Binder variants against a Coccidioides immitis glutathione S-transferase

The surface covered by the binder lay on the C-terminal domain of a probable glutathione S-transferase from Coccidioides immitis. It was largely helical, and mixed nonpolar side chains with polar and charged ones.

Target sequence: NPVARAHVRTICNIIACDVQPVTNLKIQKKVKALDGDPTVWSRDLATQGFGAVEKLLELSAGRFCVGDEITLADVCLVPAVWAAERVGMDLARFPITKRVFEEMLKEEAVQKAHWQKQEDTPE

Starting minibinder, 87 residues: MSLALFQEFKRKMQITLNKAQGWFHAPKSDKEAALQDFRDAYYSFDALFFNHLDELSEGERAIRRGKLRHFYEVLMIIERPHKILNS

In silico complex, binder last:
């Protein structure tokens, strides 16, 4: 389904490029100039990025990010939510994202990745 | 960082995401090879980061460390089902 495939790609790109924006030169110039705590601006960027994700999920979500099957969008979403929560983003602001994230937490692979992340997480 | 280094990070990021997409869409017989391609792209991105740490501001390091952690966690989720299903 080309529409579903396009939604998956777009959600993955927003997570990759806007929630943690390593490819946006304007943002990188601002990041280079920062001398303060990256937690505050990471929280703001994550919040803006998940605003965009939530809008897309209004169009695409079923049980998961795009319909009722797990796709790469869901796999990418989980660690992005973990990262956003670490910097203090309020997930309750994004109810569809929260619902899909909570559904993904039921998956054994996600649960095992969380436990291994705590034991093996790079500094 | 220099513009050239920024563009190299952008390229590594784009390759890594493309390899994750390649893995997701690969037929079952190609999944392991595609996963290895994704893994290799991640390691190449990681190596670029650690080889150029002193050329990055604190903010530039923080955001890239976060992205590397994100890809690492994606790999952990993917590898868990793959190991269970294919072992």
């Amino acid at each position: 389904n080309p529409v579903a495939r396009a939604h998956v790609r777009t959600i993955c790109n927003i997570i990759a490029c806007d929630v943690q924006p390593v490819t946006n030169l304007k943002i990188q110039k601002k990041v280079k100039a920062l001398d303060g705590d990256p937690t505050v601006w990471s929280r703001d960027l994550a919040t803006q990025g998940f605003g965009a994700v939530e809008k897309l999920l209004e169009l695409s979500a079923g049980r998961f990010c795009v319909g009722d099957e797990i796709t790469l969008a869901d796999v990418c979403l989980v660690p992005a939510v973990w990262a956003a929560e670490r910097v203090g983003m309020d997930l309750a602001r994004f109810p569809i994202t929260k619902r899909v994230f909570e559904e993904m937490l039921k998956e054994e692979a996600v649960q095992k990745a969380h436990w291994q992340k705590q034991e093996d997480t790079p500094e | 960082m220099s513009l050239a280094l920024f563009q190299e990070f952008k390229r590594k990021m784009q390759i890594t995401l493309n390899k994750a997409q390649g893995w997701f869409h690969a037929p079952k017989s190609d999944k392991e090879a595609a996963l290895q391609d994704f893994r290799d792209a991640y390691y190449s991105f990681d190596a670029l980061f650690f080889n150029h740490l002193d050329e990055l501001s604190e903010g530039e390091r923080a955001i890239r460390r976060g992205k590397l952690r994100h890809f690492y966690e994606v790999l952990m989720i993917i590898e868990r089902p793959h190991k269970i299903l294919n072992s």

The binder met this surface with its first and third helices. Each design below was made by editing the parent, meaning the best binder up to that point. All structures and outcomes were computed predictions, with no experimental check.

1. I63F with K67Y was a large predicted loss for binding. In the parent, I63 had rested against target V22, V31 and W41, while K67 hydrogen-bonded to target Q20 and the A16 backbone. The edited binder could not be placed reliably, so its contacts could not show which new ring was responsible.

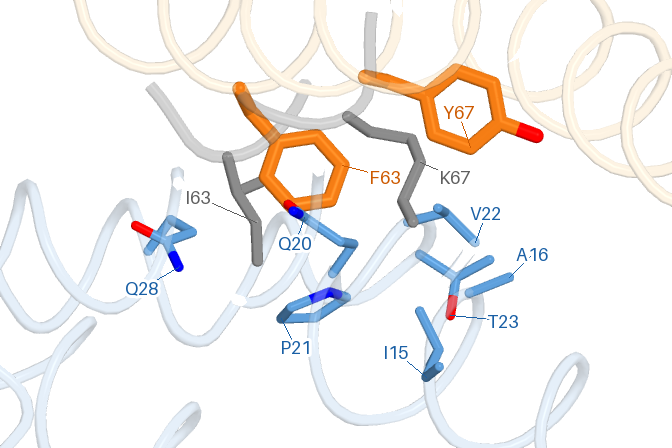
I63F and K67Y near target A16, Q20 and V22, with old side chains in gray, new ones in orange and target residues in blue. Only one of the repeated predictions is pictured each time, with dashes for its possible hydrogen bonds; only those that persist from model to model count as bonds in the text.

2. The binder with F50R and R80E was predicted to be a slightly stronger hit, and became the parent. Binder position 50 made no lasting contact in either form. E80 gave up a hydrogen bond to target Q116 but formed a salt bridge with target K112. Placing an acid beside that lysine plausibly helped, though neither edit was tested alone.

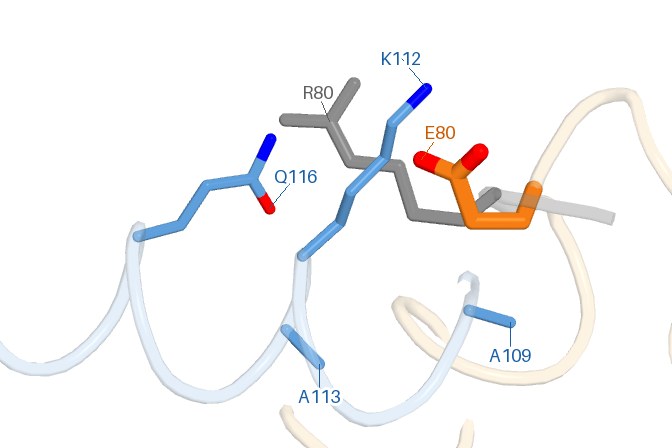
R80E beside target A109, K112 and Q116.

3. The predicted binding verdict on I63V was steady, and the parent was kept. Valine, one carbon smaller, still touched target V22 and V31 but no longer reached W41, which suggested that this contact was dispensable.

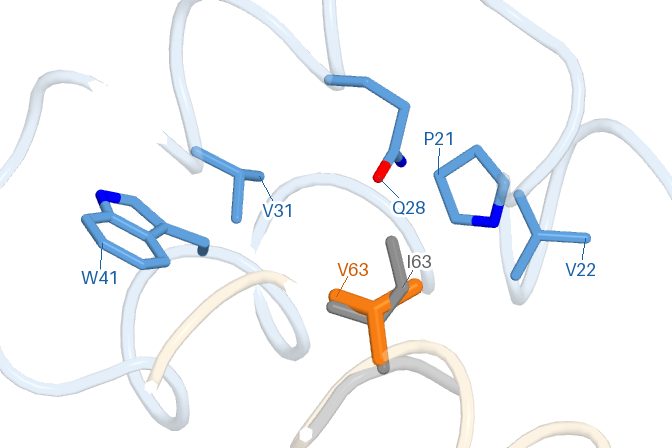
I63V beside target V22, V31 and W41.

4. H25D with I63V was a computed loss for binding. D25 turned a packing contact with target R5 into a salt bridge, but the binder shifted: V63 lost its hold, and binder L3 and F6 left target L25. The new charge pair apparently did not make up for the lost packing.

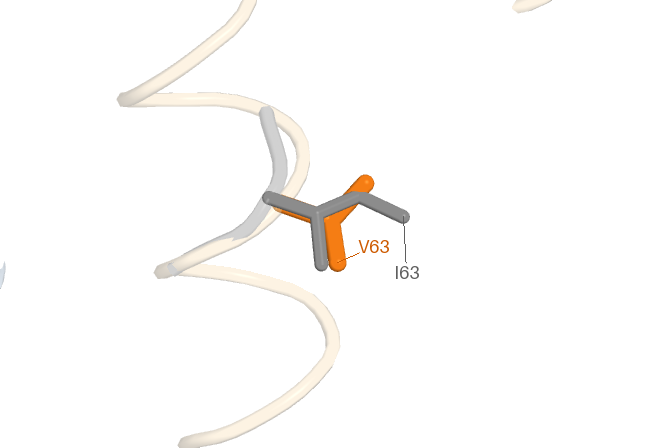
I63V, with the old binder laid onto the new pose and no target residue near enough to draw.

5. The binder with H70T was modelled as a far weaker hit than the parent, with no dependable placement. The histidine had nestled against target C76, P79 and A80 and hydrogen-bonded to the C76 backbone. A short, branched threonine probably could supply neither the ring's packing nor its reach.

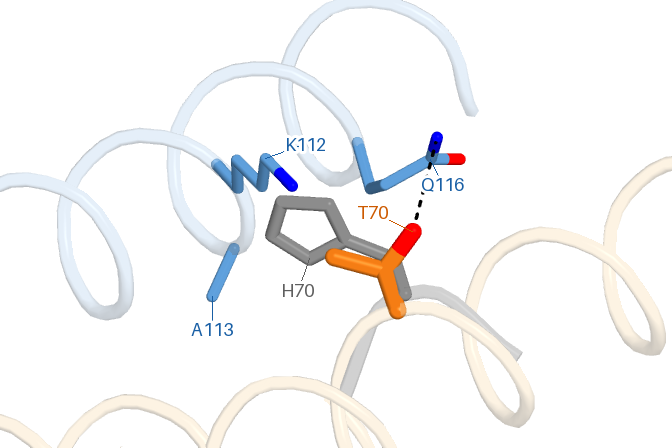
H70T, with the old binder laid onto the new pose and target K112, A113 and Q116 drawn.

6. For I63F, predicted binding held steady and the parent stayed. Phenylalanine kept the isoleucine's partners and added target L45, while binder K67 lost its hydrogen bond to target Q20. Since the ring was tolerated here, K67Y or the combination became the likelier cause of the loss in design 1.

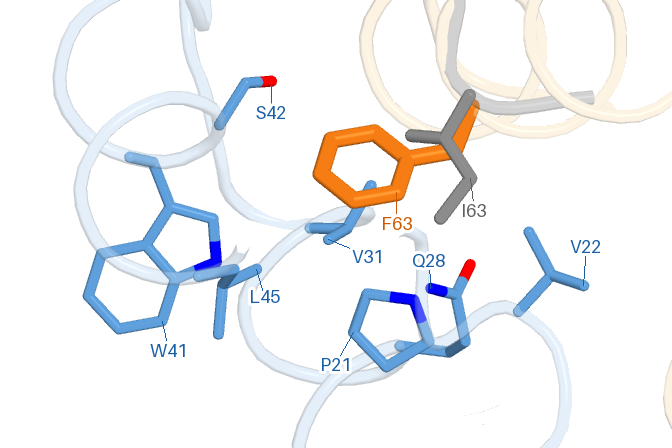
I63F among target V22, V31, W41 and L45.

7. E73D was a predicted loss for binding. Aspartate still touched target P79 and W82 and even formed a salt bridge with K117, but binder L3, E60 and I63 each lost packing elsewhere. Accommodating the shorter acid may have disturbed the seating of the helices.

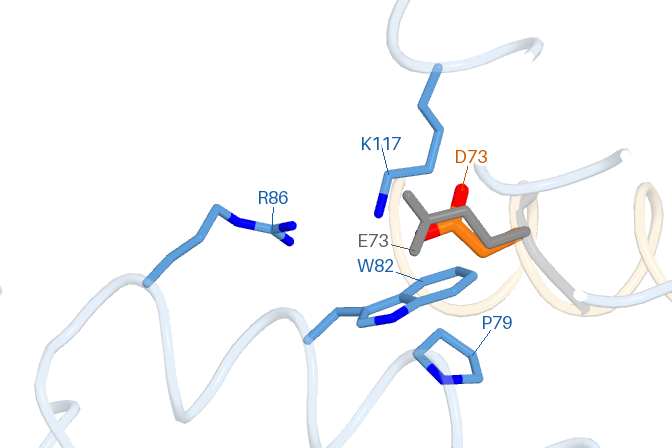
E73D beside target P79, W82 and K117.

8. The binder with F6A and I84E was computed to be a far weaker hit, and its pose moved. Alanine lost the phenylalanine's contacts with target T23, N24, L25 and Q28. Binder I84 had lain against target I70, E107 and A109, whereas glutamate brought a like charge close to E107. Lost packing and repulsion could both have contributed.

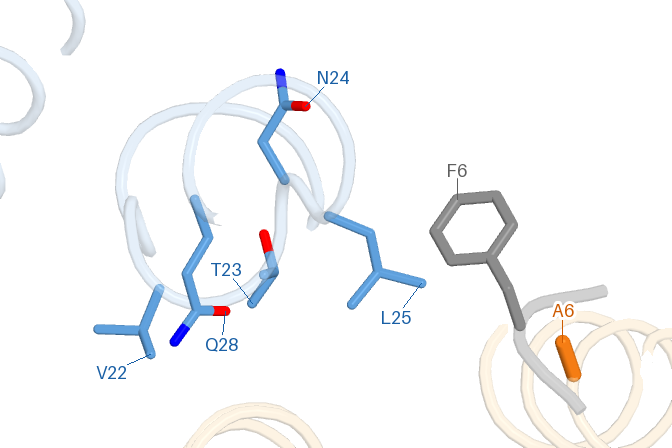
F6A near target T23, N24, L25 and Q28.

9. With H25D and R64Y, predicted binding improved, and both edits were carried forward. D25 formed a salt bridge with target R5, and position 64 exchanged a hydrogen bond to target Q28 for packing against V19. The binder shifted, releasing target L25 and bringing its own M13 onto target C17 and V19. The same bridge had appeared in design 4, so it seemed insufficient without a suitable accompanying edit.

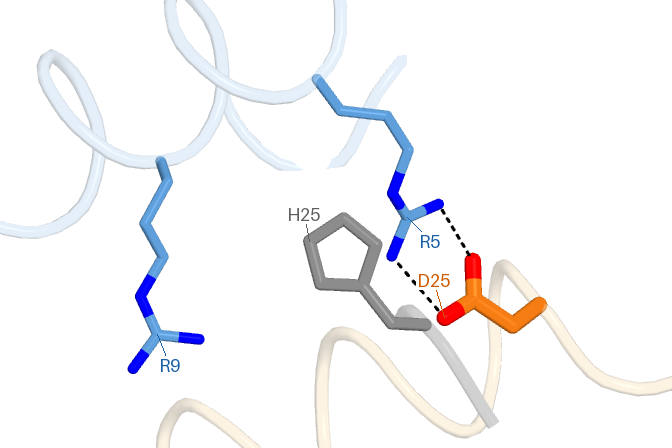
H25D beside target R5 and R9.

10. F24N with V74F was a large modelled loss for binding, leaving no trustworthy pose. Binder F24 had covered target I70, T71, L72 and V75, and binder V74 had met target V75 and C76. Asparagine may have stripped nonpolar cover from this patch, or the new phenylalanine may have crowded it.

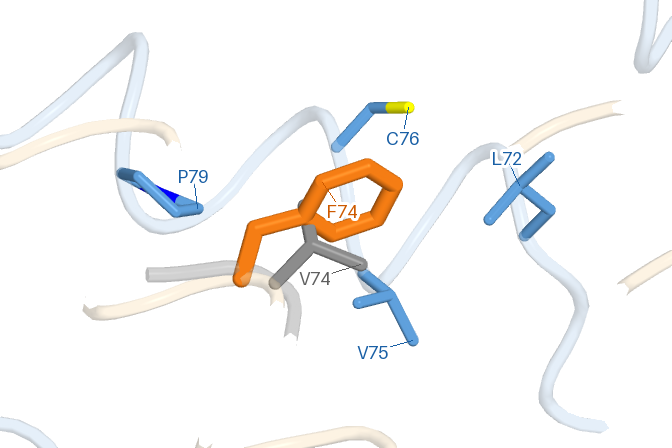
V74F near target L72, V75, C76 and P79.

11. The binder with D46R and Y72K was a slightly stronger predicted hit and became the parent. Unlike the aspartate, R46 reached from the second helix to form a salt bridge with target E123. Binder position 72 only grazed the target, at P122 before and D120 after. Both edits added positive charge near an acidic loop, a plausible shared benefit.

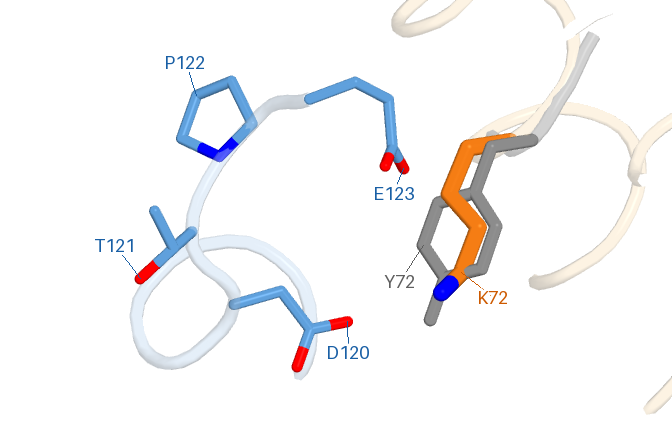
Y72K near target D120, P122 and E123.

12. With F6P and Q21Y, predicted binding worsened greatly. Binder Q21 had touched target L72, and tyrosine added packing and hydrogen bonds around target R9, C12 and N13. However, the pose shifted, and binder M13 left target C17. Proline lost the phenylalanine's contact with target P21 and, lacking a backbone NH, may have distorted the first helix. Either edit could have been responsible.

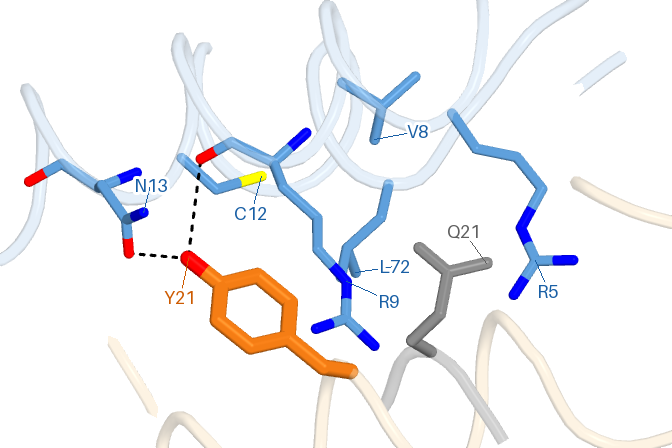
Q21Y among target R9, C12, N13 and L72.

13. Y42H with E73Y was a predicted loss for binding. H42 gave up a marginal contact with target E123. Y73 left target W82, stayed against P79 and K117, and hydrogen-bonded to D120 and the K117 backbone. These contacts did not readily explain the decline.

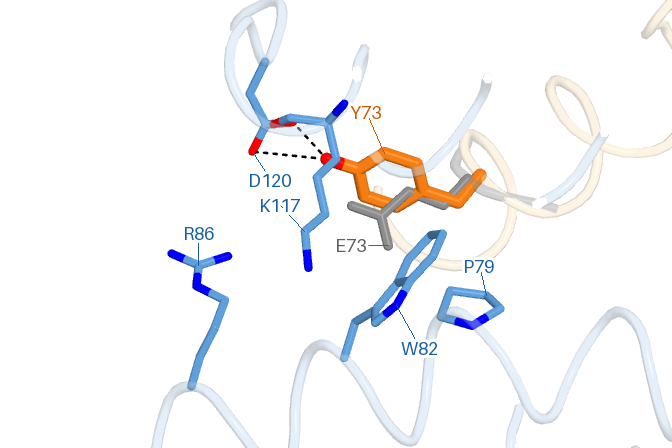
E73Y beside target P79, W82, K117 and D120.

14. The binder with M13L and K72R was modelled as a hit comparable to the parent, which was retained. Leucine met target C17 and V19 as methionine had, and arginine, like lysine, merely brushed the target loop around D120. Both edits preserved the local chemistry.

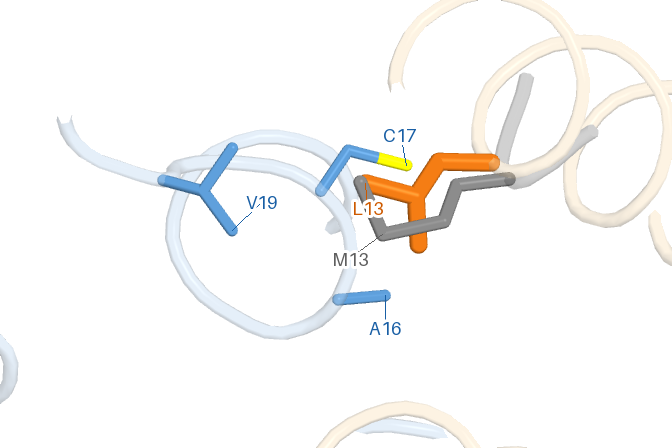
M13L beside target A16, C17 and V19.

15. With P81M, predicted binding improved slightly, and the edit was carried forward. Proline had scarcely reached target A109, whereas methionine settled against it. The longer nonpolar side chain probably helped, and removing proline may also have steadied the end of the third helix.

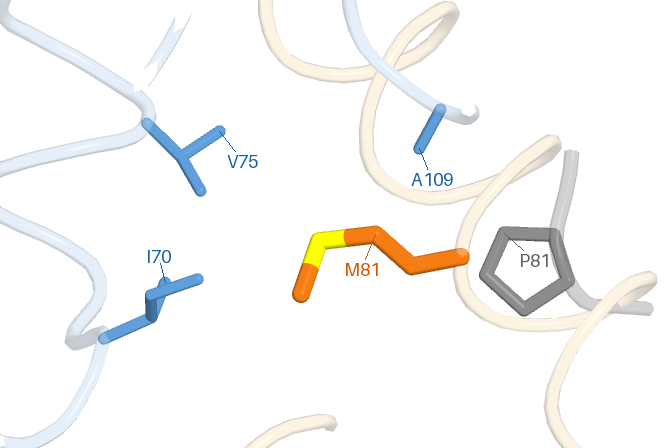
P81M near target I70, V75 and A109.

16. E73Y alone was binding-neutral in the prediction and was not kept. Tyrosine preserved the glutamate's packing against target P79 and K117 and added a hydrogen bond to D120. This cast suspicion on Y42H in design 13, although the parent had changed in between.

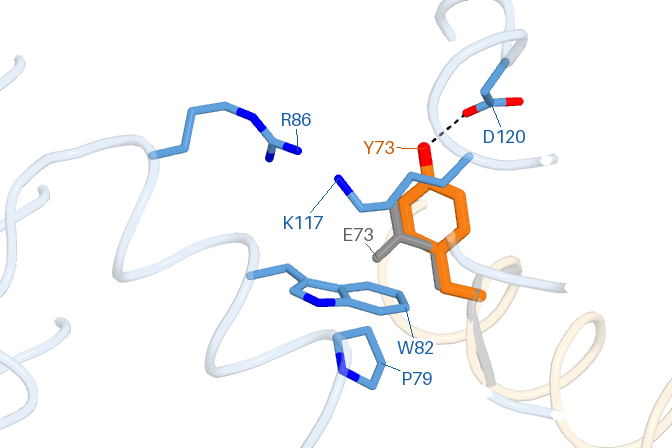
E73Y among target P79, R86, K117 and D120.

17. The binder with N18E and F24W was a comparable predicted hit, so the parent stayed. E18 replaced a hydrogen bond to target R9 with a salt bridge. W24 kept target T71, L72 and V75 and added I70, suggesting that either aromatic suited this patch. Losses elsewhere, including binder Q14's hydrogen bond to target N13, may have offset these additions.

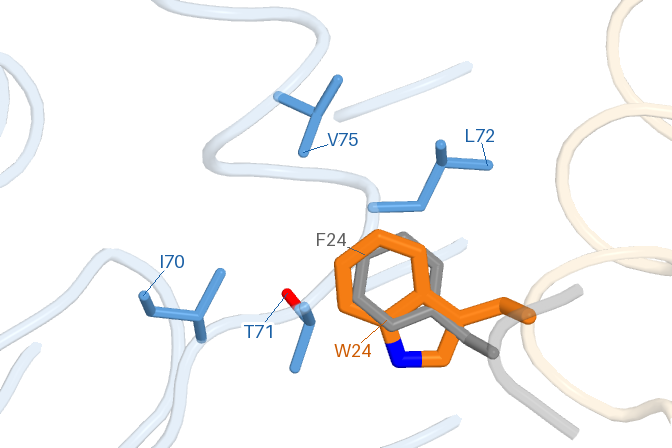
F24W beside target I70, T71, L72 and V75.

18. The computed binding verdict on K28N with M76L was steady, and neither was adopted. Binder position 28 made no lasting contact either way. Methionine had lain along target A113, Q116 and K117, while leucine only skimmed A113 and Q116, so that packing seemed to count for little.

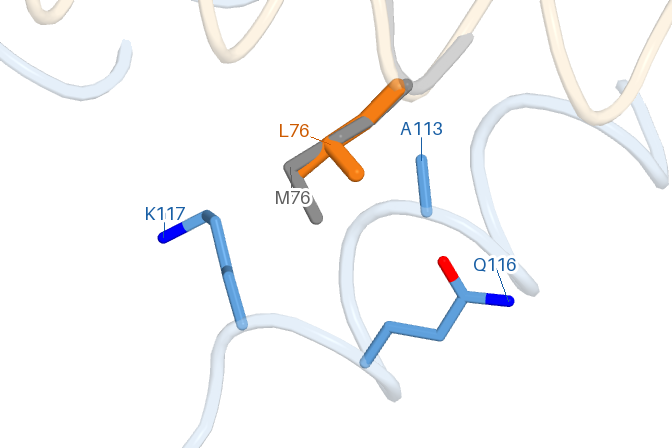
M76L near target A113, Q116 and K117.

19. Q21I with V74M was predicted to be binding-neutral and did not replace the parent. Both positions kept their partners, with I21 adding target R9 and M74 adding target L72, while binder M13 and Y64 left target V19. Flexible methionine apparently fitted where the rigid ring of design 10 may not have.

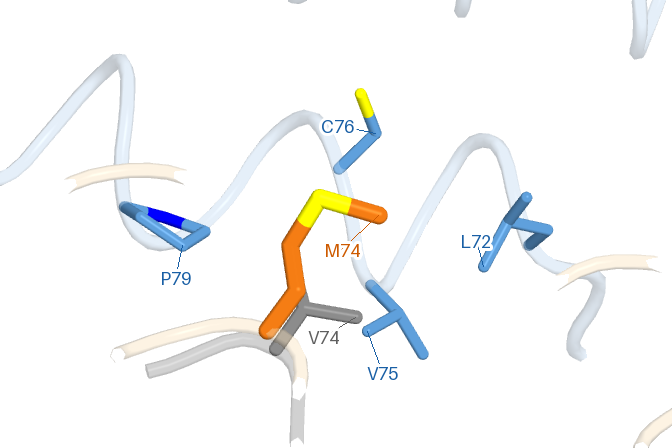
V74M beside target L72, V75 and C76.

The best binder overall was design 15, which carried H25D, D46R, F50R, R64Y, Y72K, R80E and P81M. It was predicted to bind far better than the start, with a confidently modelled interface.

Final sequence: MSLALFQEFKRKMQITLNKAQGWFDAPKSDKEAALQDFRDAYYSFRALFRNHLDELSEGERAIYRGKLRHFKEVLMIIEEMHKILNS

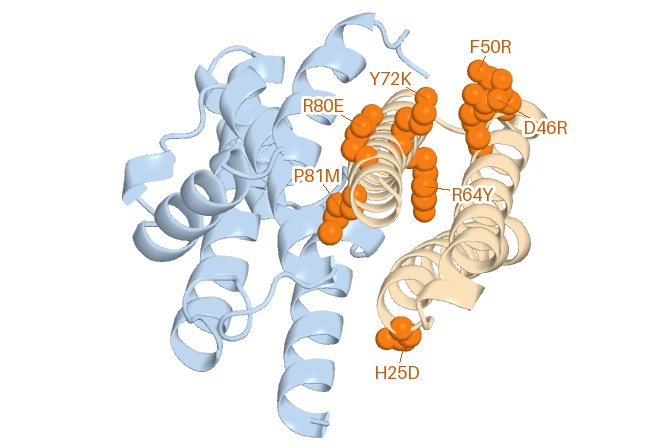
The whole final complex, with the target in pale blue, the binder in pale orange and side chains that differ from the start as orange spheres.

Taken together, the predictions favored a third helix that laid H70, V74, I77 and I78 across the nonpolar target stretch from V75 to A80. Binder H70 had the clearest support, combining ring packing with a backbone hydrogen bond. On the first helix, the favored designs had an aromatic at 24 over target L72 and V75, and methionine or leucine at 13 beside target C17 and V19. Binder Y64, M81 and I84 extended the packing, while K67 hydrogen-bonded to the target backbone.

Around this core, the predictions favored complementary charge: acids at binder 25 and 80, facing target R5 and K112, and possibly bases near target D120 and E123. These edits all came in pairs, and of their salt bridges only the one to target R5 persisted in the final model.

The clearest edits to avoid were threonine at binder 70 and aspartate at 73. Paired edits also argued against alanine or proline at 6, tyrosine at 21 or 67, asparagine at 24, histidine at 42, phenylalanine at 74 and an acid at 84, without proving any of them harmful alone. An added hydrogen bond or salt bridge did not reliably raise predicted binding, particularly when packing was lost elsewhere.